The starting design is a 124-residue nanobody, modelled with all three of its CDR loops against a bacterial transcriptional regulator of the Rrf2 family. All structures and binding changes described here are computed, not measured.

The target sequence: MLSITSQYALRALSHLARQTEGAVLGRDLAESVEIPANYLSKVLLVLRNAGLVDTTRGSGGGYRLRRPADEIRLIDVVELFEEISPGPHASLFEY

The starting nanobody: QVQLQESGGGLVQTGGSLRLSCKASGRIPAGYALAWSRQAPGKQREFVASIAVLMGNTYYSGSVKGRFTVSRDNAKETVYLQMNDLKPEDSAVYYCAAGRSDTGILPEEDVRYWGRGTQVTVSS

Residues are numbered sequentially along each chain, not by an antibody scheme. The nanobody's CDR1 lies across the end of a target helix, where its Ala30 and Gly31 form backbone hydrogen bonds with the target's Leu80 and Phe81. In CDR2, Leu54 and Met55 rest against the target's Tyr39 and Lys42. CDR3 reaches both the target's N-terminus and the loop carrying Glu82 and Glu83. Each trial alters the working design, meaning the best one so far.

Are Y32E and R112T together likely to make the nanobody stickier toward the target? No, likely far less sticky. In the working design, Tyr32 in CDR1 hydrogen-bonds to the target's Glu83, and Arg112 in CDR3 forms a salt bridge with it. The variant cannot be placed reliably on the target. Removing a positive charge and adding a negative one beside Glu83 plausibly turns attraction into repulsion, though the two effects cannot be separated.

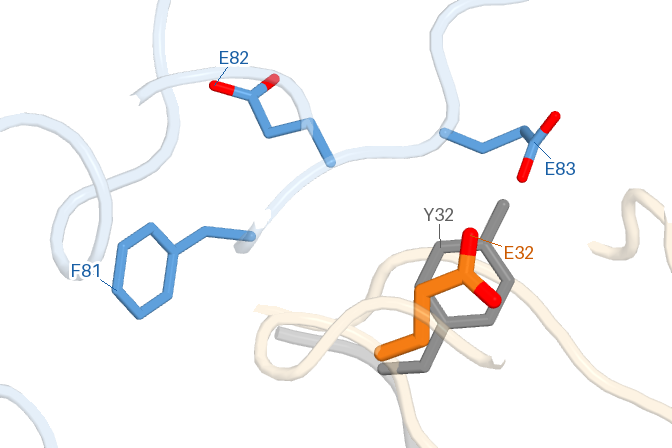
Y32E beside the target's Phe81, Glu82 and Glu83, with the old side chain in gray, the new one in orange and target residues in blue. Throughout, dashed lines are the polar contacts of just the one model drawn; the discussion ignores those that don't recur across predictions.

Is predicted binding worse or better with Y32F? Better, and the mutation is kept. Without its hydroxyl, the ring gives up the hydrogen bond to the target's Glu83 and lies against that residue instead. Nearby, the nanobody's Ala30 gains a contact with the target's Val46, so CDR1 may be settling more snugly.

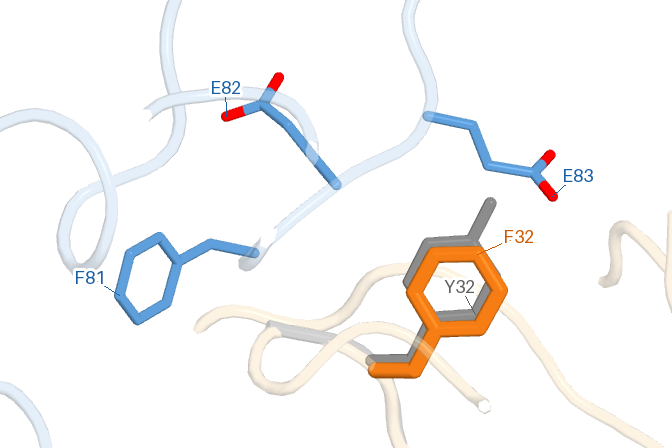
Y32F with the target's Phe81, Glu82 and Glu83.

What is the net effect of E108P on modelled binding? A gain, so Pro108 joins the working design. Neither glutamate nor proline at this CDR3 position makes lasting contact with the target, and the nanobody's Arg100 stops packing against the target's Glu82. The contacts do not explain the gain. Proline might stiffen the loop, or shedding a negative charge might help near an acidic patch.

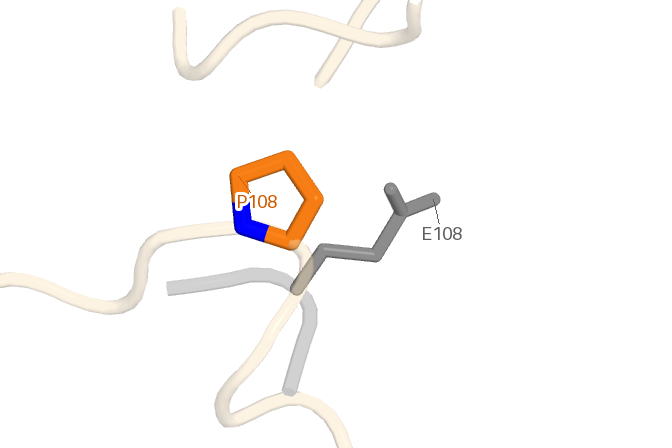
E108P, with no target residue close enough to be drawn.

Is the variant with L54E and Y113R expected to be a stronger binder than the working design? No, far weaker. Leu54 in CDR2 normally nestles against the target's Thr5, Tyr39 and Lys42, while Tyr113 in CDR3 leans on and hydrogen-bonds to the target's Glu83. No dependable complex emerges for the variant. Burying a charge in place of leucine could be costly, as could losing the tyrosine ring.

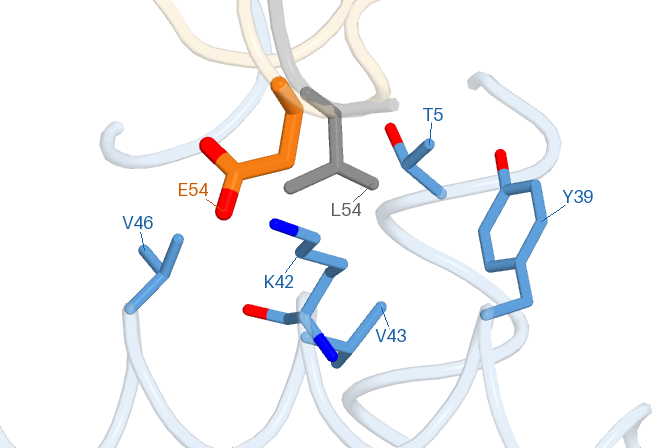
L54E laid onto the earlier design's pose, near the target's Thr5, Tyr39 and Lys42.

Is going back to tyrosine with F32Y likely to make the nanobody stickier? No, likely less sticky, so Phe32 stays. The tyrosine keeps the ring's contact with the target's Glu83 and restores the hydrogen bond, yet still loses. Perhaps that bond does not repay the cost of pulling water away from the hydroxyl and carboxylate.

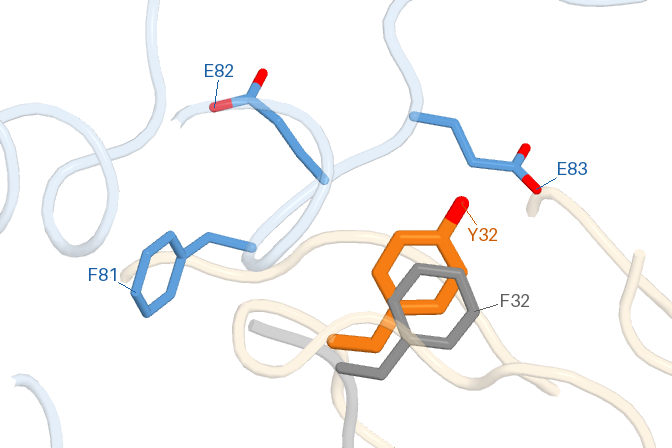
F32Y beside the target's Phe81, Glu82 and Glu83.

Does computed binding get worse or better with Y113F? Worse. The ring still rests on the target's Glu83, but its hydrogen bond is gone, and new packing between the nanobody's Arg112 and that glutamate does not compensate. The hydroxyl seems to earn its place at position 113, unlike at position 32, even though both face the same target residue.

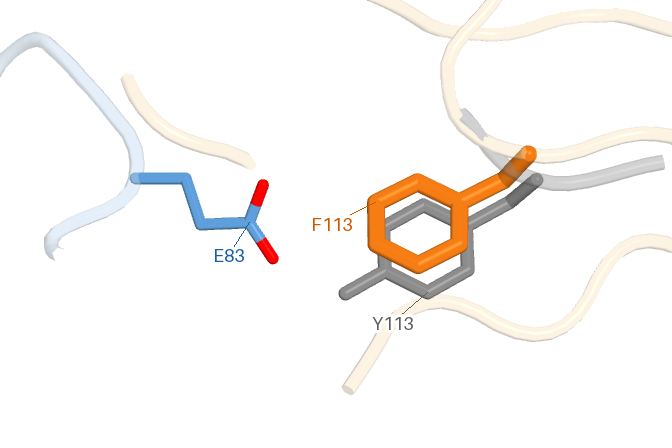
Y113F with the target's Glu83.

What do G31L and A52Q together do to predicted binding? They bring a net gain, and both are carried forward. Leu31 preserves glycine's backbone hydrogen bond to the target's Phe81 and adds side-chain packing against that residue and the target's Thr5. Position 52 in CDR2 has no persistent target contact as either alanine or glutamine.

Elsewhere, the nanobody's Leu54 and Met55 lose touch with the target's Thr5 and Asn38 respectively, and its Arg100 loses a hydrogen bond to the backbone of the target's Met1. Leucine filling space beside an aromatic ring is an appealing explanation for the gain, but neither mutation is tested alone.

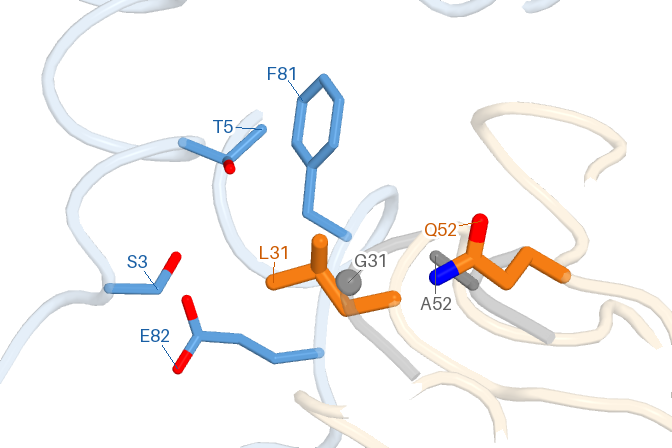
G31L and A52Q with the target's Ser3, Thr5, Phe81 and Glu82.

Is the F32A variant predicted to bind more strongly than the working design? No, far more weakly. Alanine does not maintain phenylalanine's contact with the target's Glu83, and the nanobody's Tyr113 stops packing there too. This suggests that the ring at position 32 both touches the target and supports its neighbor.

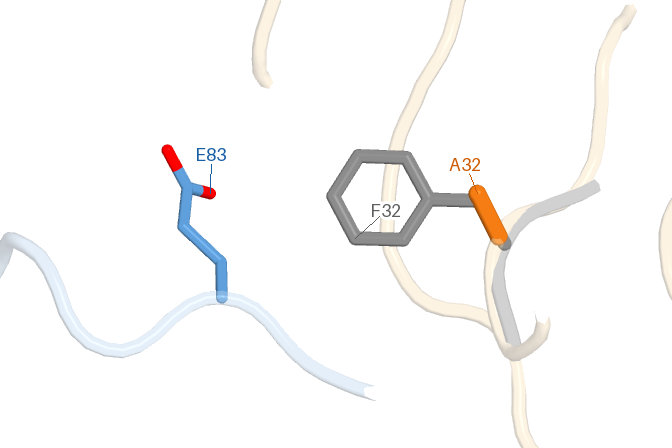
F32A beside the target's Glu83.

Is R112Y likely to give a stickier nanobody? No, likely a less sticky one. Tyrosine lies against the target's Glu83 and Pro88, but it cannot form arginine's salt bridge to that glutamate. On this acidic loop, a complementary charge appears to be worth more than the added packing.

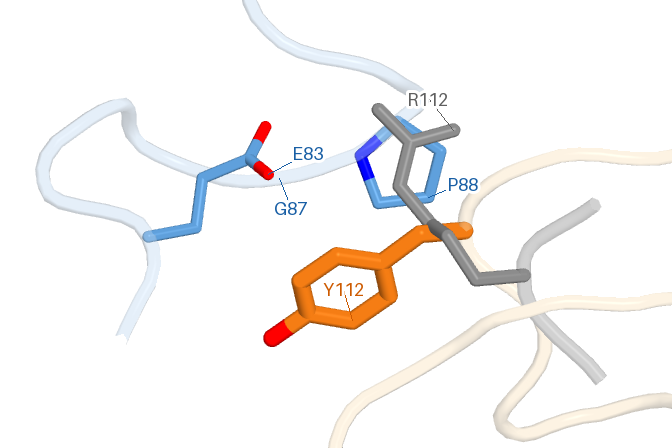
R112Y with the target's Glu83, Gly87 and Pro88.

Is modelled binding worse or better with P29L? Far worse. Pro29 in CDR1 sits against the target's Phe81 and Glu82, whereas leucine shifts to Glu82 and Glu83. The nanobody's Arg100 gains a salt bridge to the target's Glu82, and packing on the target's Glu83 is gained by the nanobody's Arg112 but lost by its Tyr113. Proline's compact, rigid ring probably fits the end of the helix and shapes CDR1 in a way leucine cannot.

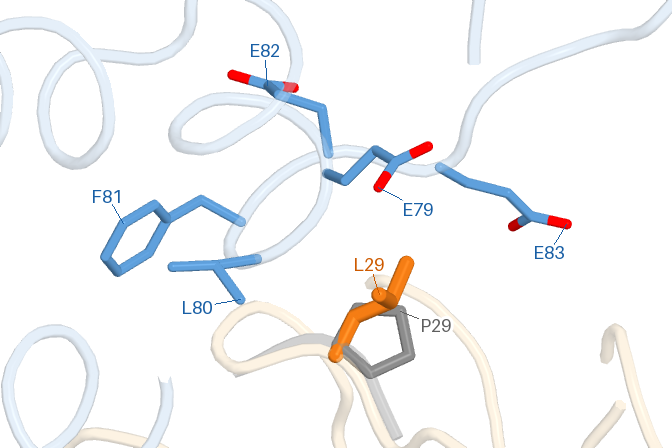
P29L beside the target's Glu79 through Glu83.

What is the expected net effect of combining P29F with L54Y? A large loss of binding. The working design sets Pro29 against the target's Phe81 and Glu82, and Leu54 against its Tyr39 and Lys42. With aromatic rings at both positions, the nanobody's placement becomes uncertain. Either ring might be too bulky, and losing the proline could be enough by itself.

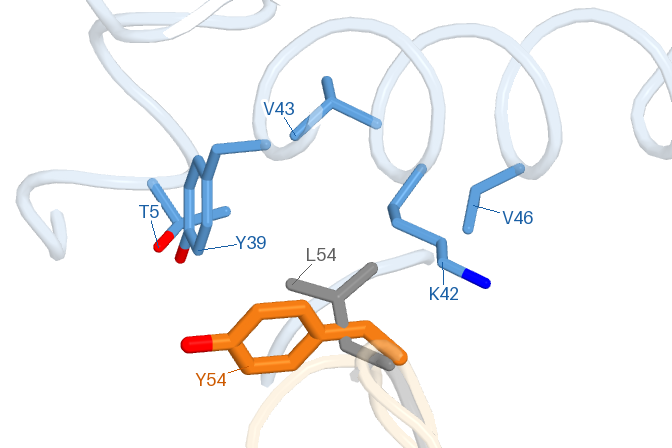
L54Y laid onto the earlier design's pose, near the target's Tyr39, Lys42 and Val46.

Do R27F and L54F make a stronger predicted binder than the working design? No, a much weaker one. By now, Arg27 in CDR1 rests against the target's Leu80, while the nanobody's Leu54 still meets the target's Tyr39 and Lys42. The variant yields no trustworthy arrangement from which to read new contacts. Rigid rings may fit these helical surfaces less well than the side chains they replace, but the blame cannot be assigned to either mutation.

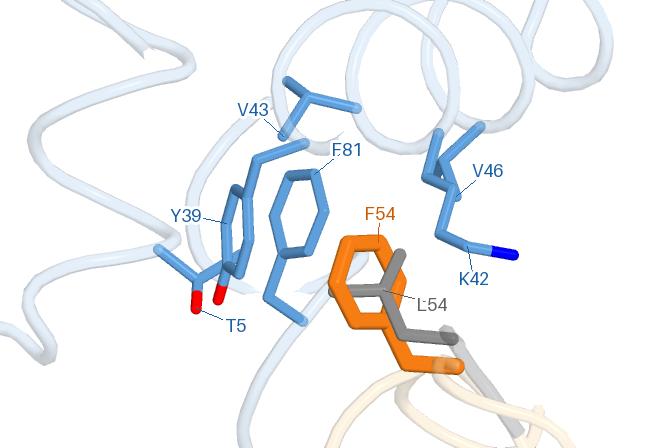
L54F with target residues including Tyr39, Lys42 and Phe81.

Are P29T and L31I likely to make the nanobody stickier? No, likely much less sticky. Both original residues touch the target's Phe81, and Leu31 also bonds to its backbone and contacts the target's Thr5. How the variant would sit is unclear. Threonine and isoleucine both branch close to the backbone, which may distort a stretch of CDR1 that has to line up closely with the target.

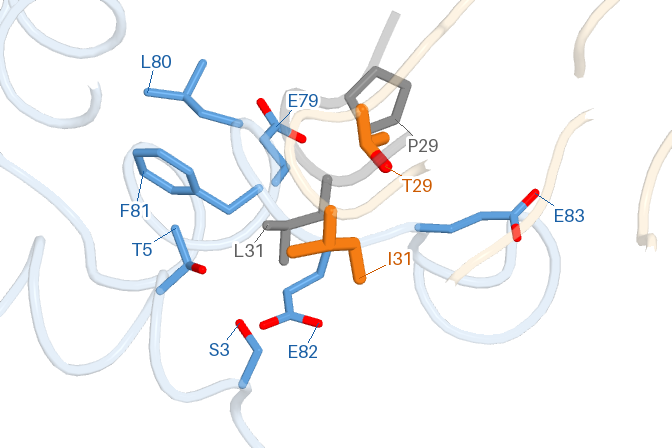
L31I and P29T with the target's Ser3, Thr5 and Glu79 through Glu83.

Is binding expected to be worse or better with L54A and Y113K? Far worse. Alanine removes most of the side chain that meets the target's Tyr39 and Lys42, and lysine replaces the ring and hydroxyl that engage the target's Glu83. No convincing binding geometry results. Lysine could in principle pair with glutamate, but any such attraction seems too small to offset what this pair removes.

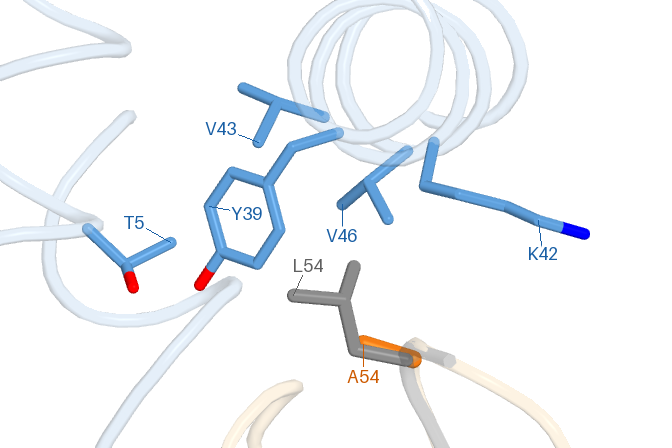
L54A laid onto the earlier design's pose, near the target's Tyr39, Lys42 and Val43.

What is the net effect of P29D on computed binding? A large loss. Proline's seat against the target's Phe81 and Glu82 gives way to a complex too uncertain to interpret. Aspartate probably loosens the loop while bringing a negative charge close to the target's glutamates.

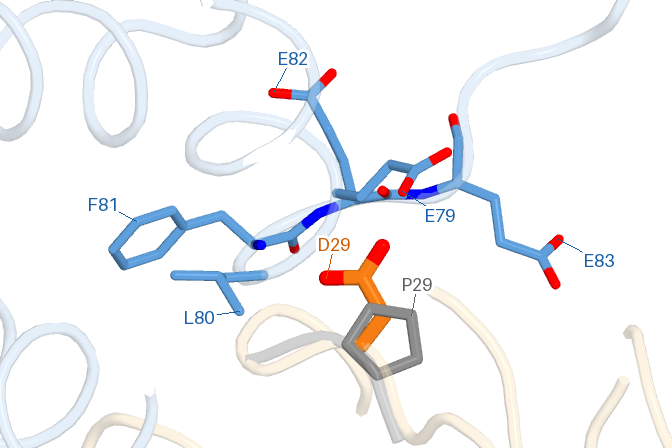
P29D laid onto the earlier design's pose, beside the target's Glu79 through Glu83.

Is the variant with P29A and A30I predicted to be a stronger binder than the working design? No, far weaker. Pro29 normally touches the target's Phe81 and Glu82, while the nanobody's Ala30 tucks against the target's Val46 and Phe81 and bonds to the backbone of its Leu80. The variant finds no well-defined position. Isoleucine may overfill alanine's space, though the missing proline could also account for the loss.

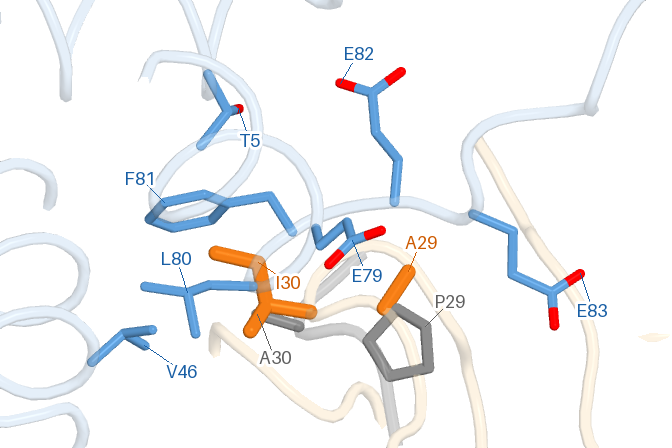
A30I and P29A with target residues including Val46, Leu80, Phe81 and Glu82.

The best design overall carries G31L, Y32F, A52Q and E108P. It is predicted to bind far better than the starting nanobody, and its interface is modelled with confidence.

Its sequence: QVQLQESGGGLVQTGGSLRLSCKASGRIPALFALAWSRQAPGKQREFVASIQVLMGNTYYSGSVKGRFTVSRDNAKETVYLQMNDLKPEDSAVYYCAAGRSDTGILPPEDVRYWGRGTQVTVSS

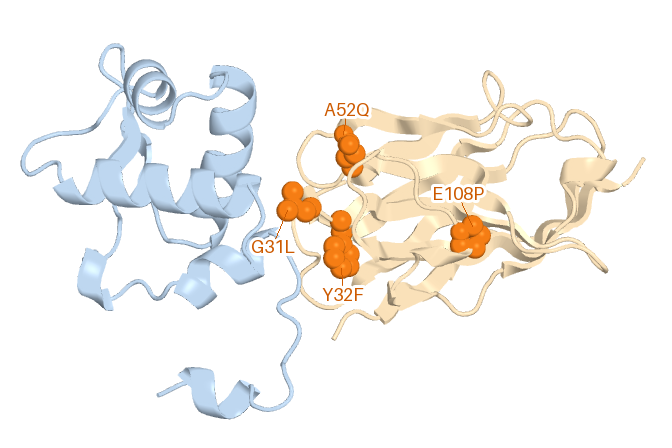
The whole final complex, with the target in pale blue, the nanobody in pale orange and side chains that differ from the start as orange spheres.

The predictions favor a binder whose CDR1 fits closely around the target's Phe81, combining backbone hydrogen bonds with nonpolar side chains. That means proline at position 29, a small alanine at 30, leucine at 31 and phenylalanine at 32, although positions 30 and 31 are only tested in paired mutations. The target's Glu83 is best served by the nanobody's Phe32 ring, the positive charge of Arg112, and both the ring and hydroxyl of Tyr113. In CDR2, Leu54 and Met55 supply nonpolar cover for the target's Tyr39 and Lys42, while proline is favored at CDR3 position 108 without a steady contact.

The predictions argue against replacing the nanobody's Pro29, shrinking Phe32 or restoring its hydroxyl, and giving up the polar interactions of Arg112 or Tyr113. Acidic side chains facing the target's glutamates also look unwise. Every variant that changes the nanobody's Leu54 fares badly, but each carries a second mutation, so leucine is the cautious choice there rather than a demonstrated requirement.